The target is a transposase IS200-like domain-containing protein from Dictyobacter.

Target sequence: MEHETLSSHKYQKPIRLKGYDYTSDAAYAITMRAKYHCYILCHPHLRHILETEWTNLAQRFPGVEPATFMVMPDHVHCMLIIHEEAKGTFSVSQVIGAYKSIVFKVWRTHIQETGINLPMSIWQRRFYEHVVRDDSDFAAQTAYILNNPIKAALDKPKS

Starting minibinder: FSQAYLENKLRSSSRELERILAEGGYSEEEKREARRRFRDQLRQIRRNYAKLKDIYERYFKKQ

Structure prediction before any mutation:
């Protein structure tokens, strides 16, 4: 279970480069994990919020492109591009922090309006990022996208 | 990154899902929901493969 995308980070050179400027124009692979093992990200309405607000980031952060976006039961894997015109303006942490906050607020409102008995808290505190630098990095992203669709189909929300 | 590679992998995954559902003691409703979630996953995979290929060609294939 935990061996999907995050385990590949354990056995590679440090992904976060010392002194690297995360406002640089580059492509960044991002993993955001859900807080609990309840598989809350499978909920259809939360998934709609996740996808909608991901797309909306382009308007909130001019020059930042929200690219690939995969929702798994217990995490999101995506790619964020900082284009040249946004170089030095927004950090990866700023964009992802805003995303997590907006998703939380919209989800909280939905729970308050509907009374659904599901957690309001969604995210683990940290997220993982990897600067995509070469063909090998892109091959790893391709392998990740293809990873384990059967498991995602068979996992169901736990109460 | 070939489209043929992608579709072969997805076809393989589809056959494996049906084998698991036939053997696993799932109710008919559970099978229907698993198939729905699987189709959603395949749509996500196809959408994101297309985006990843586009990003790769724009930023890295040209060098």
């Amino acid at each position: 279970m935990e061996h999907e995308t995050l385990s590949s980070h354990k056995y590679q050179k440090p992904i976060r480069l010392k002194g690297y400027d995360y406002t640089s124009d580059a492509a960044y692979a991002i993993t955001m994990r859900a807080k609990y093992h309840c598989y809350i990200l499978c909920h259809p309405h939360l998934r709609h919020i996740l996808e909608t607000e991901w797309t909306n980031l382009a308007q909130r952060f001019p020059g930042v492109e929200p690219a690939t976006f995969m929702v798994m039961p217990d995490h999101v894997h995506c790619m964020l591009i900082i284009h040249e015109e946004a170089k030095g303006t927004f950090s990866v942490s700023q964009v992802i922090g805003a995303y997590k906050s907006i998703v939380f607020k919209v989800w909280r409102t939905h729970i308050q309006e509907t009374g659904i008995n599901l957690p309001m808290s969604i995210w683990q505190r940290r997220f993982y990022e990897h600067v995509v630098r070469d063909d090998s990095d892109f091959a790893a992203q391709t392998a990740y996208i293809l990873n384990n669709p059967i498991k995602a189909a068979l996992d169901k929300p736990k109460s | 990154f070939s489209q043929a590679y992608l579709e072969n992998k997805l076809r393989s995954s589809s056959r494996e899902l049906e084998r698991i559902l036939a053997e696993g003691g799932y109710s008919e409703e559970e099978k229907r929901e698993a198939r729905r979630r699987f189709r959603d996953q395949l749509r996500q995979i196809r959408r994101n493969y297309a985006k990843l290929k586009d990003i790769y060609e724009r930023y890295f294939k040209k060098q």

All structures and binding outcomes here are computed predictions, not measurements.

## Trial 1: positions 5, 51 and 56

The p.Tyr5Leu/p.Lys51Glu/p.Tyr56Val variant is classed as strongly reducing predicted affinity. In the starting binder, Tyr5 rests on target Leu146, Lys51 on Thr68, and Tyr56 on Phe138 while hydrogen bonding to Asp135. The variant has no reliable placement, so its new contacts are unknown.

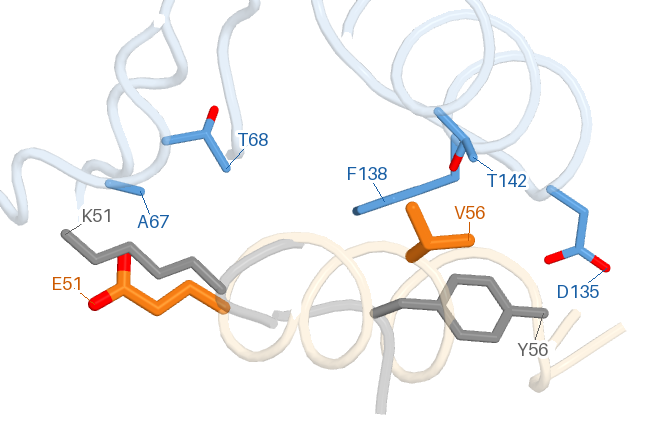
Binder p.Tyr56Val/p.Lys51Glu overlaid on the earlier pose near target Thr68, Asp135 and Phe138, with old side chains gray, new ones orange and target residues blue. These views use one predicted model apiece and draw its polar contacts as dashes; a bond that most other predictions lack is treated as absent in the text.

## Trial 2: positions 45 and 52

All told, p.Ile45Leu/p.Leu52Tyr is predicted to bind more weakly. Binder Ile45 meets target Met70, Ile145 and Pro149, while Leu52 nestles among Met79, Phe138, Gln141, Thr142 and Ile145. Tyrosine may be too bulky for that mostly nonpolar pocket, but the variant's pose is uncertain.

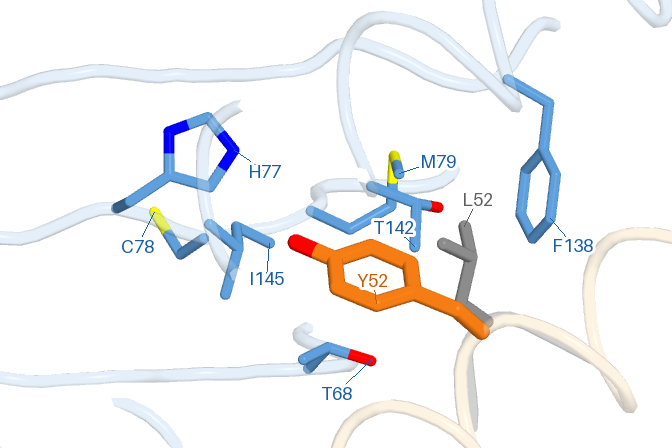
Binder p.Leu52Tyr with target Met79, Phe138, Thr142 and Ile145.

## Trial 3: positions 10, 13 and 16

With the starting design as the baseline, p.Leu10Ser/p.Ser13Ala/p.Glu16Leu sharply lowers predicted affinity. Binder Leu10 and Ser13 only graze the target, and Glu16 lies against target Ile150. No dependable pose emerges, and such modest contacts don't explain so large a drop.

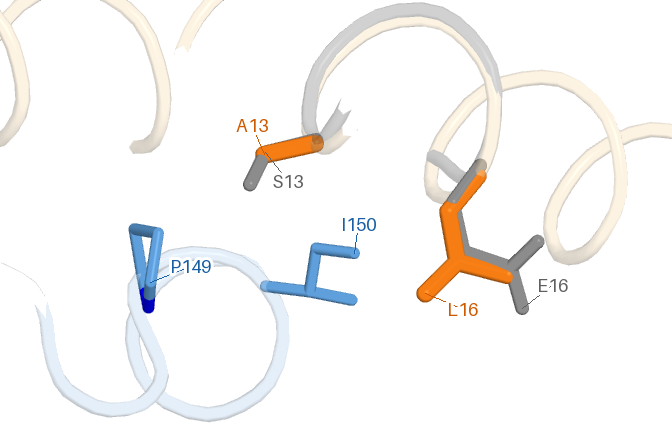
Binder p.Ser13Ala/p.Glu16Leu overlaid on the earlier pose near target Pro149 and Ile150.

## Trial 4: positions 41 and 56

In the screen, p.Gln41Met/p.Tyr56Ile is predicted to strengthen binding. Binder Gln41 hydrogen bonds to the target's Val71 backbone; methionine gives that up but reaches Met72 and keeps Ala152. Binder Ile56 retains target Phe138 while losing Asp135. Nonpolar contact apparently compensates for the lost hydrogen bonds, though neither change is isolated. This becomes the working design.

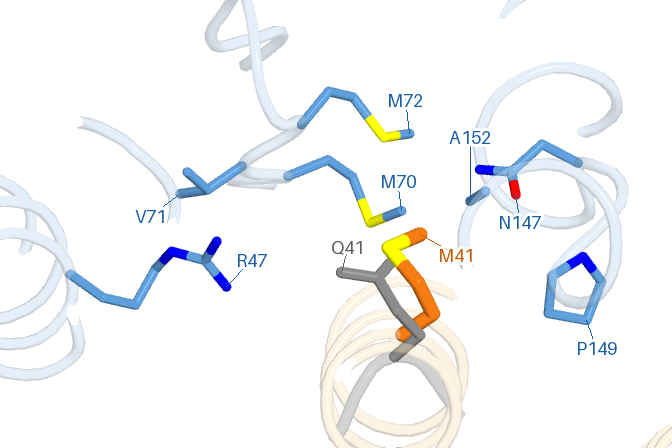
Binder p.Gln41Met with target Val71, Met72 and Ala152.

## Trial 5: positions 1, 36 and 51

For p.Phe1Ser/p.Arg36Trp/p.Lys51Tyr, the prediction is a large affinity loss. Binder Ser1 gives up phenylalanine's contact with target Thr142, and position 36 stays off the interface. Tyr51 keeps target Ala67 and Thr68 and adds Glu65, but lacks lysine's charge to complement that acid. Binder Asn48 also loses target Ile145. Any of these could contribute.

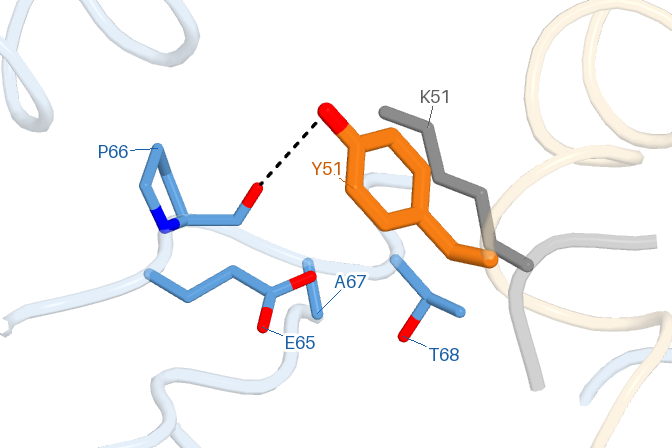
Binder p.Lys51Tyr with target Glu65, Ala67 and Thr68.

## Trial 6: positions 1 and 17

Overall, p.Phe1Ser/p.Leu17Phe is expected to bind much more weakly. It removes the binder ring touching target Thr142 and enlarges the residue covering Ile150 and Leu154. The variant cannot be placed with confidence, so the contacts offer no explanation.

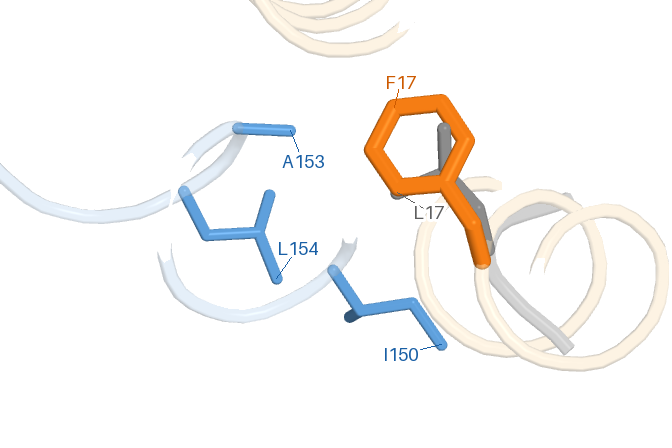
Binder p.Leu17Phe overlaid on the earlier pose near target Ile150, Ala153 and Leu154.

## Trial 7: positions 51 and 55

Against the working design, p.Lys51Glu/p.Ile55Tyr greatly lowers predicted affinity. Binder Lys51 lies over target Ala67 and Thr68, and Ile55 against Met79 and Ile81. The new pose is unreliable, but glutamate might be repelled by nearby target Glu65, and tyrosine might crowd the nonpolar strand surface.

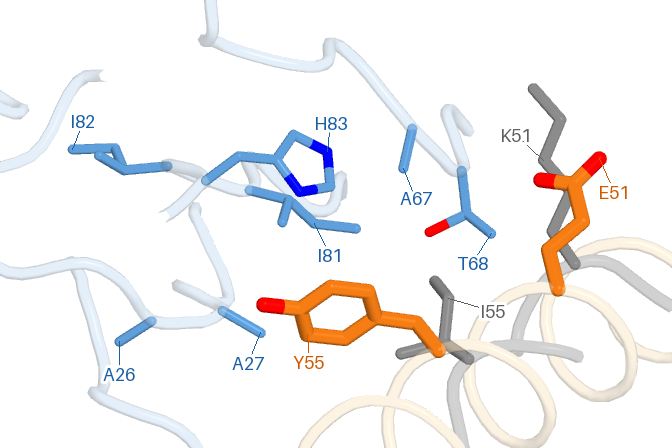
Binder p.Ile55Tyr/p.Lys51Glu with target Ala67, Thr68 and Ile81.

## Trial 8: positions 16, 17 and 34

Modelling suggests that p.Glu16Asp/p.Leu17Val/p.Ala34Val weakens binding severely, leaving no trustworthy pose. Binder Glu16 and Leu17 cover target Ile150, Leu17 also meets Leu154, and Ala34 skims Ala153 and Leu154. Shorter side chains at 16 and 17 may fall short of this patch, and both favor helix less.

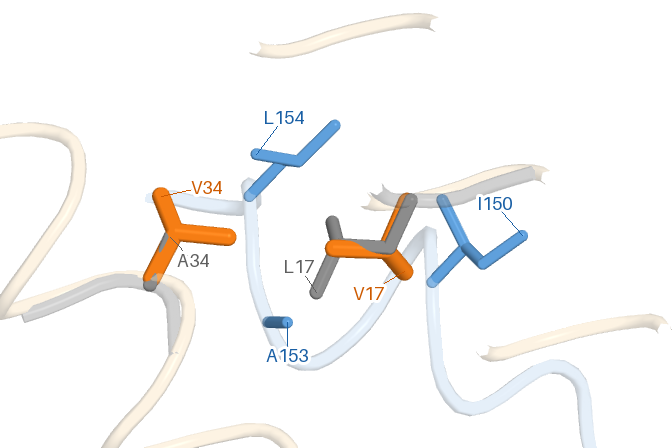
Binder p.Leu17Val/p.Ala34Val overlaid on the earlier pose near target Ile150, Ala153 and Leu154.

## Trial 9: positions 17 and 38

The p.Leu17Pro/p.Phe38Leu variant is classed as a major loss of predicted affinity, with no convincing placement. Binder Leu17 and Phe38 share target Ile150, and Phe38 also covers Pro149 and Ala153. Proline probably disrupts the binder's first helix, while leucine offers less surface than the ring.

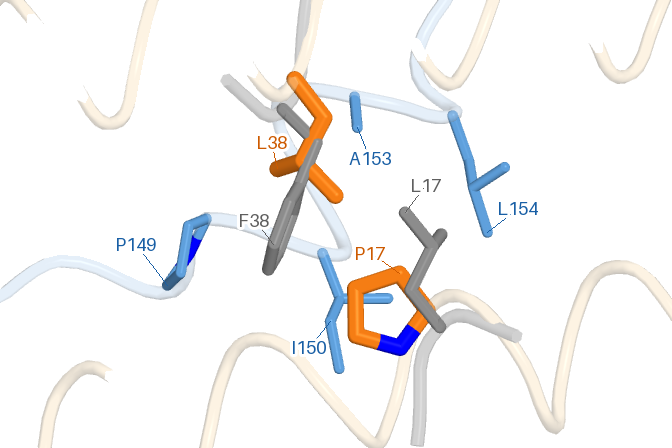
Binder p.Phe38Leu/p.Leu17Pro overlaid on the earlier pose near target Pro149, Ile150, Ala153 and Leu154.

## Trial 10: positions 47 and 55

Taken together, p.Arg47Met/p.Ile55Val is predicted to bind far more weakly. Binder Arg47 forms a salt bridge with target Glu51 and a hydrogen bond to the Phe69 backbone, and methionine can replace neither. Valine shortens the side chain facing target Met79 and Ile81. Both could matter, but the pose is unresolved.

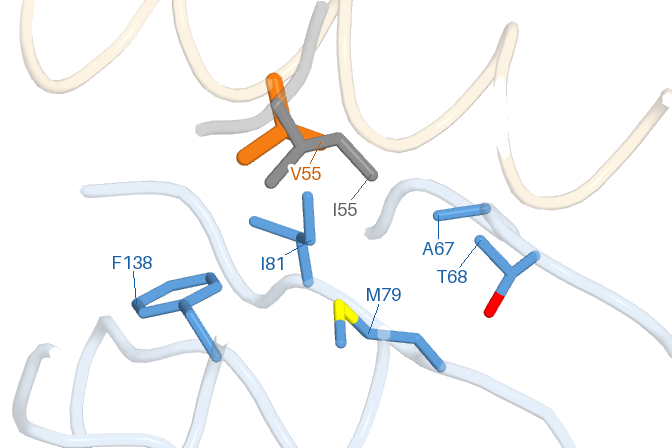
Binder p.Ile55Val overlaid on the earlier pose near target Met79, Ile81 and Phe138.

## Trial 11: positions 37 and 48

Relative to the working design, p.Arg37Gln/p.Asn48Asp cuts predicted affinity steeply. Binder Arg37 hydrogen bonds to the target's Ala153 backbone, and Asn48 to the Phe69 backbone amid Thr68, Met70 and Ile145. Aspartate would presumably bury a charge and lose the amide donor, though no reliable pose confirms this.

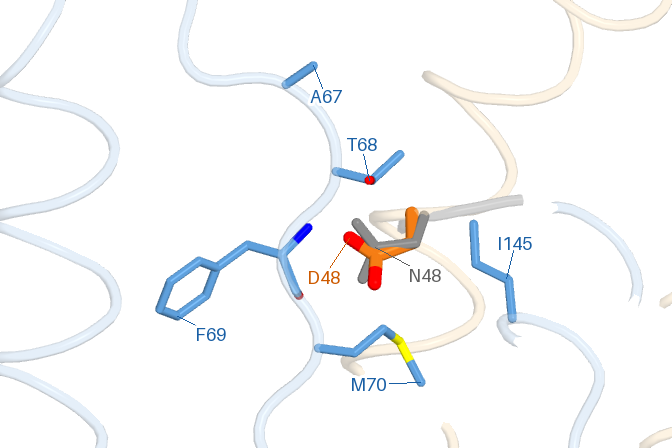
Binder p.Asn48Asp overlaid on the earlier pose near target Thr68, Phe69, Met70 and Ile145.

## Trial 12: positions 6 and 55

In the screen, p.Leu6Asn/p.Ile55Val is predicted to weaken binding greatly. Binder Asn6 loses leucine's faint contact with target Leu146. Val55 keeps target Ile81 but trades Met79 for Phe138, and binder Leu52 loses Met79 too. Uncovering that methionine may be costly, as may the approach of binder Asp54 to target Glu65.

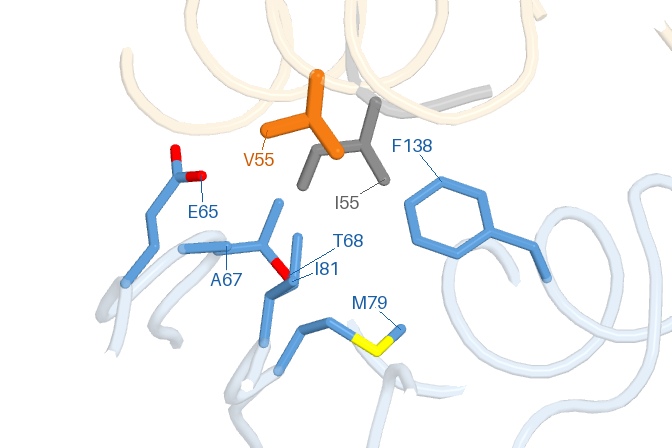
Binder p.Ile55Val with target Met79, Ile81 and Phe138.

## Trial 13: positions 13, 17 and 53

The p.Ser13Gln/p.Leu17Phe/p.Lys53Glu variant is classed as enhancing predicted affinity. Binder Gln13 settles against target Pro149, which serine only brushes. Phe17 keeps target Ile150 and Leu154 and adds Ala153, while position 53 stays off the interface. Fuller coverage plausibly helps, although Phe17 also appears in the much weaker trial 6, so context seems important. All three changes join the working design.

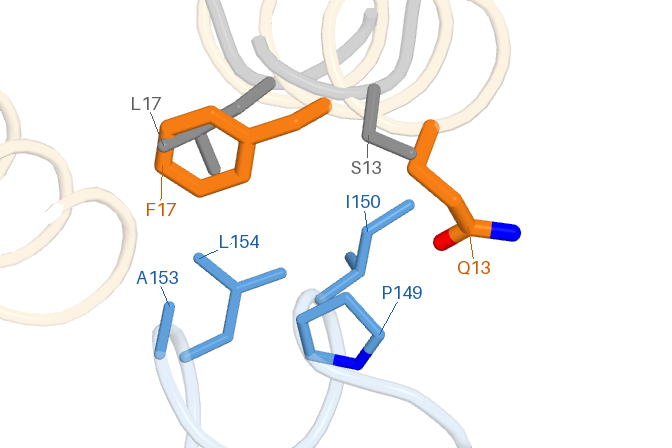
Binder p.Leu17Phe/p.Ser13Gln with target Pro149, Ile150, Ala153 and Leu154.

## Trial 14: positions 45 and 59

On balance, p.Ile45Arg/p.Tyr59Phe is expected to bind more weakly. Binder Arg45 keeps isoleucine's contact with target Pro149, adds Met70 and Ile145, and hydrogen bonds to the Ile145 and Asn147 backbones. Position 59 moves from grazing target Ile81 to lying on Phe138. Burying a charge may outweigh these gains, and binder Arg47 also nears the target's own Arg47.

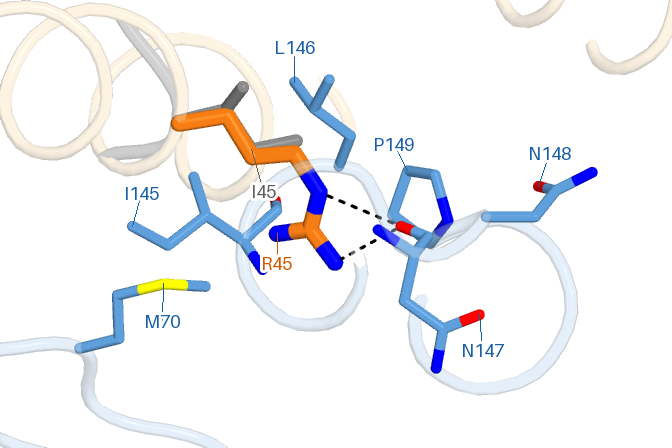
Binder p.Ile45Arg with target Met70, Ile145, Asn147 and Pro149.

## Trial 15: positions 13, 52 and 58

With the working design as the baseline, p.Gln13Asp/p.Leu52Phe/p.Arg58Gln lowers predicted affinity drastically, and the pose is undetermined. Binder Asp13 puts a charge where glutamine meets target Pro149, and Gln58 cannot keep arginine's salt bridge to Glu65. As in trial 2, a ring may overfill the pocket around binder Leu52.

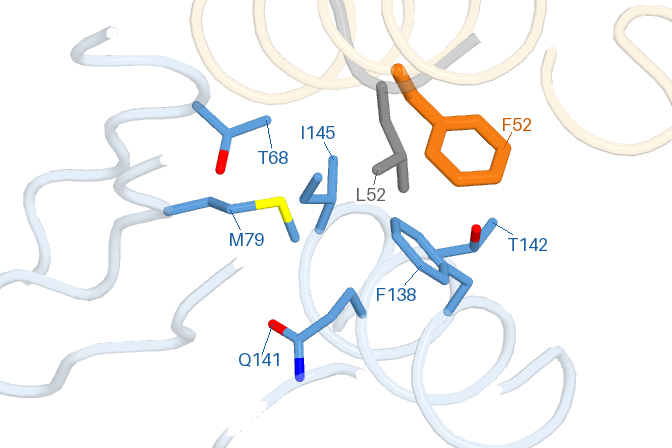
Binder p.Leu52Phe overlaid on the earlier pose near target Met79, Phe138, Thr142 and Ile145.

## Trial 16: positions 41 and 48

Modelling suggests that p.Met41Ile/p.Asn48Val weakens binding substantially. Binder Ile41 keeps target Pro149 and Ala152 but trades Met72 for Ala153. Val48 keeps target Thr68 and Ile145 but loses Met70 and Phe69, backbone hydrogen bond included. These short, branched residues seem to loosen the hold on the target's strand.

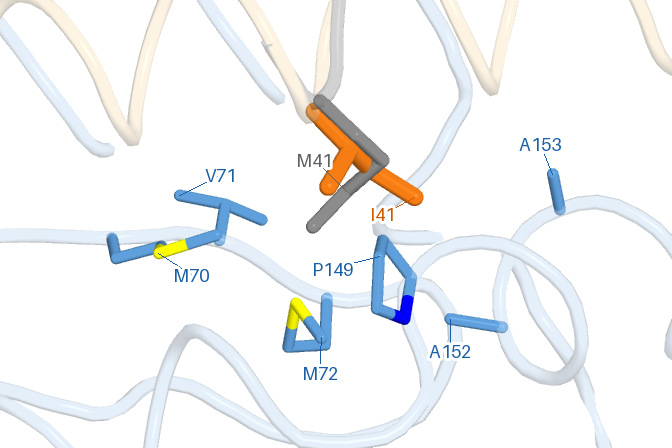
Binder p.Met41Ile with target Met72, Pro149, Ala152 and Ala153.

## Trial 17: positions 34 and 51

For p.Ala34Val/p.Lys51Trp, the verdict is much lower predicted affinity. Binder Trp51 keeps target Ala67 and Thr68 but loses the salt bridge that lysine makes with Glu65 in the working design. Val34 presses on target Leu154, while binder Tyr26 loses that residue and Phe17 loses Ala153, suggesting that valine crowds its neighbors.

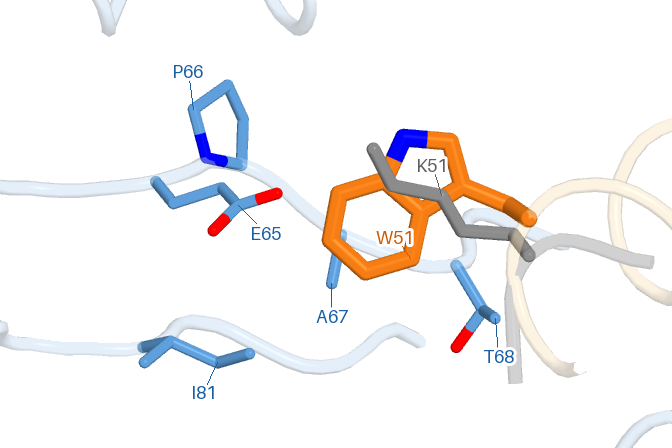
Binder p.Lys51Trp with target Glu65, Ala67 and Thr68.

## Trial 18: positions 1 and 43

All told, p.Phe1Ser/p.Arg43Leu is predicted to bind more strongly. Binder Phe1 touches target Thr142, and Arg43 pairs with target Glu51 but sits close to target Arg47. Neither replacement makes lasting contact. Relieving that repulsion may outweigh the lost salt bridge, especially as Ser1 also appears in two much weaker variants, but neither change is tested alone. Both are kept.

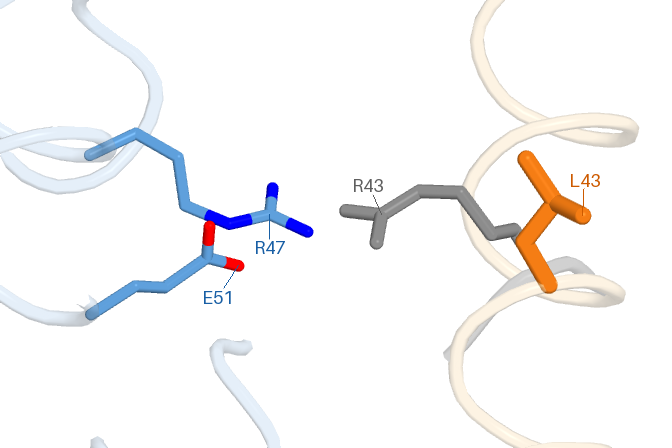
Binder p.Arg43Leu with target Arg47 and Glu51.

## What this target wants

The best design combines trials 4, 13 and 18. It is predicted to bind far better than the start, with a confidently modelled interface.

Final minibinder: SSQAYLENKLRSQSREFERILAEGGYSEEEKREARRRFRDMLLQIRRNYAKLEDIIERYFKKQ

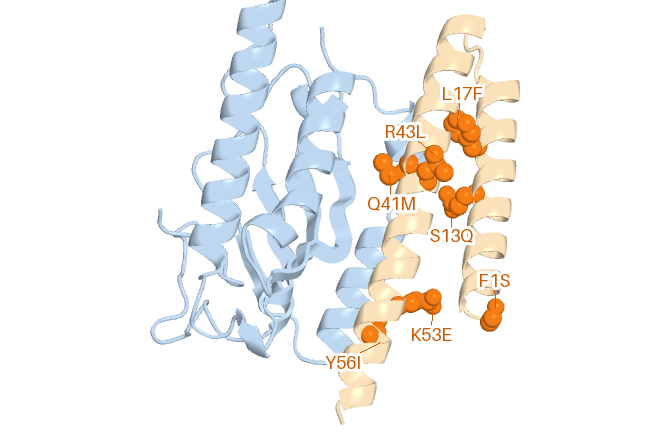
The final complex, with the target pale blue, the binder pale orange and side chains that differ from the start as orange spheres.

Because changes always come in groups, preferences at single positions are inferences. The predictions favor a largely aliphatic face on the binder's second helix: Met41 reaching target Met72, Ile45 against Ile145 and Pro149, Leu52 and Ile55 over Met79, and Ile56 on Phe138. Beside it, binder Phe17 and Phe38 cover target Ile150 and Ala153, with Gln13 on Pro149 and a small residue at 34.

They also favor polar anchors: binder Arg37, Gln44 and Asn48 hydrogen bond to the target backbone at Ala153, Val71 and Phe69, respectively. Around the rim, binder Glu30 pairs with target Lys156, Asp40 with target Arg47, binder Arg47 with target Glu51, and Arg58 with Glu65, near which Lys51 seems worth keeping.

The predictions discourage rings at binder positions 51, 52 and 55, shortening 17 or 55, replacing Asn48, burying charge at 45, and placing like charges beside target Arg47 or Glu65.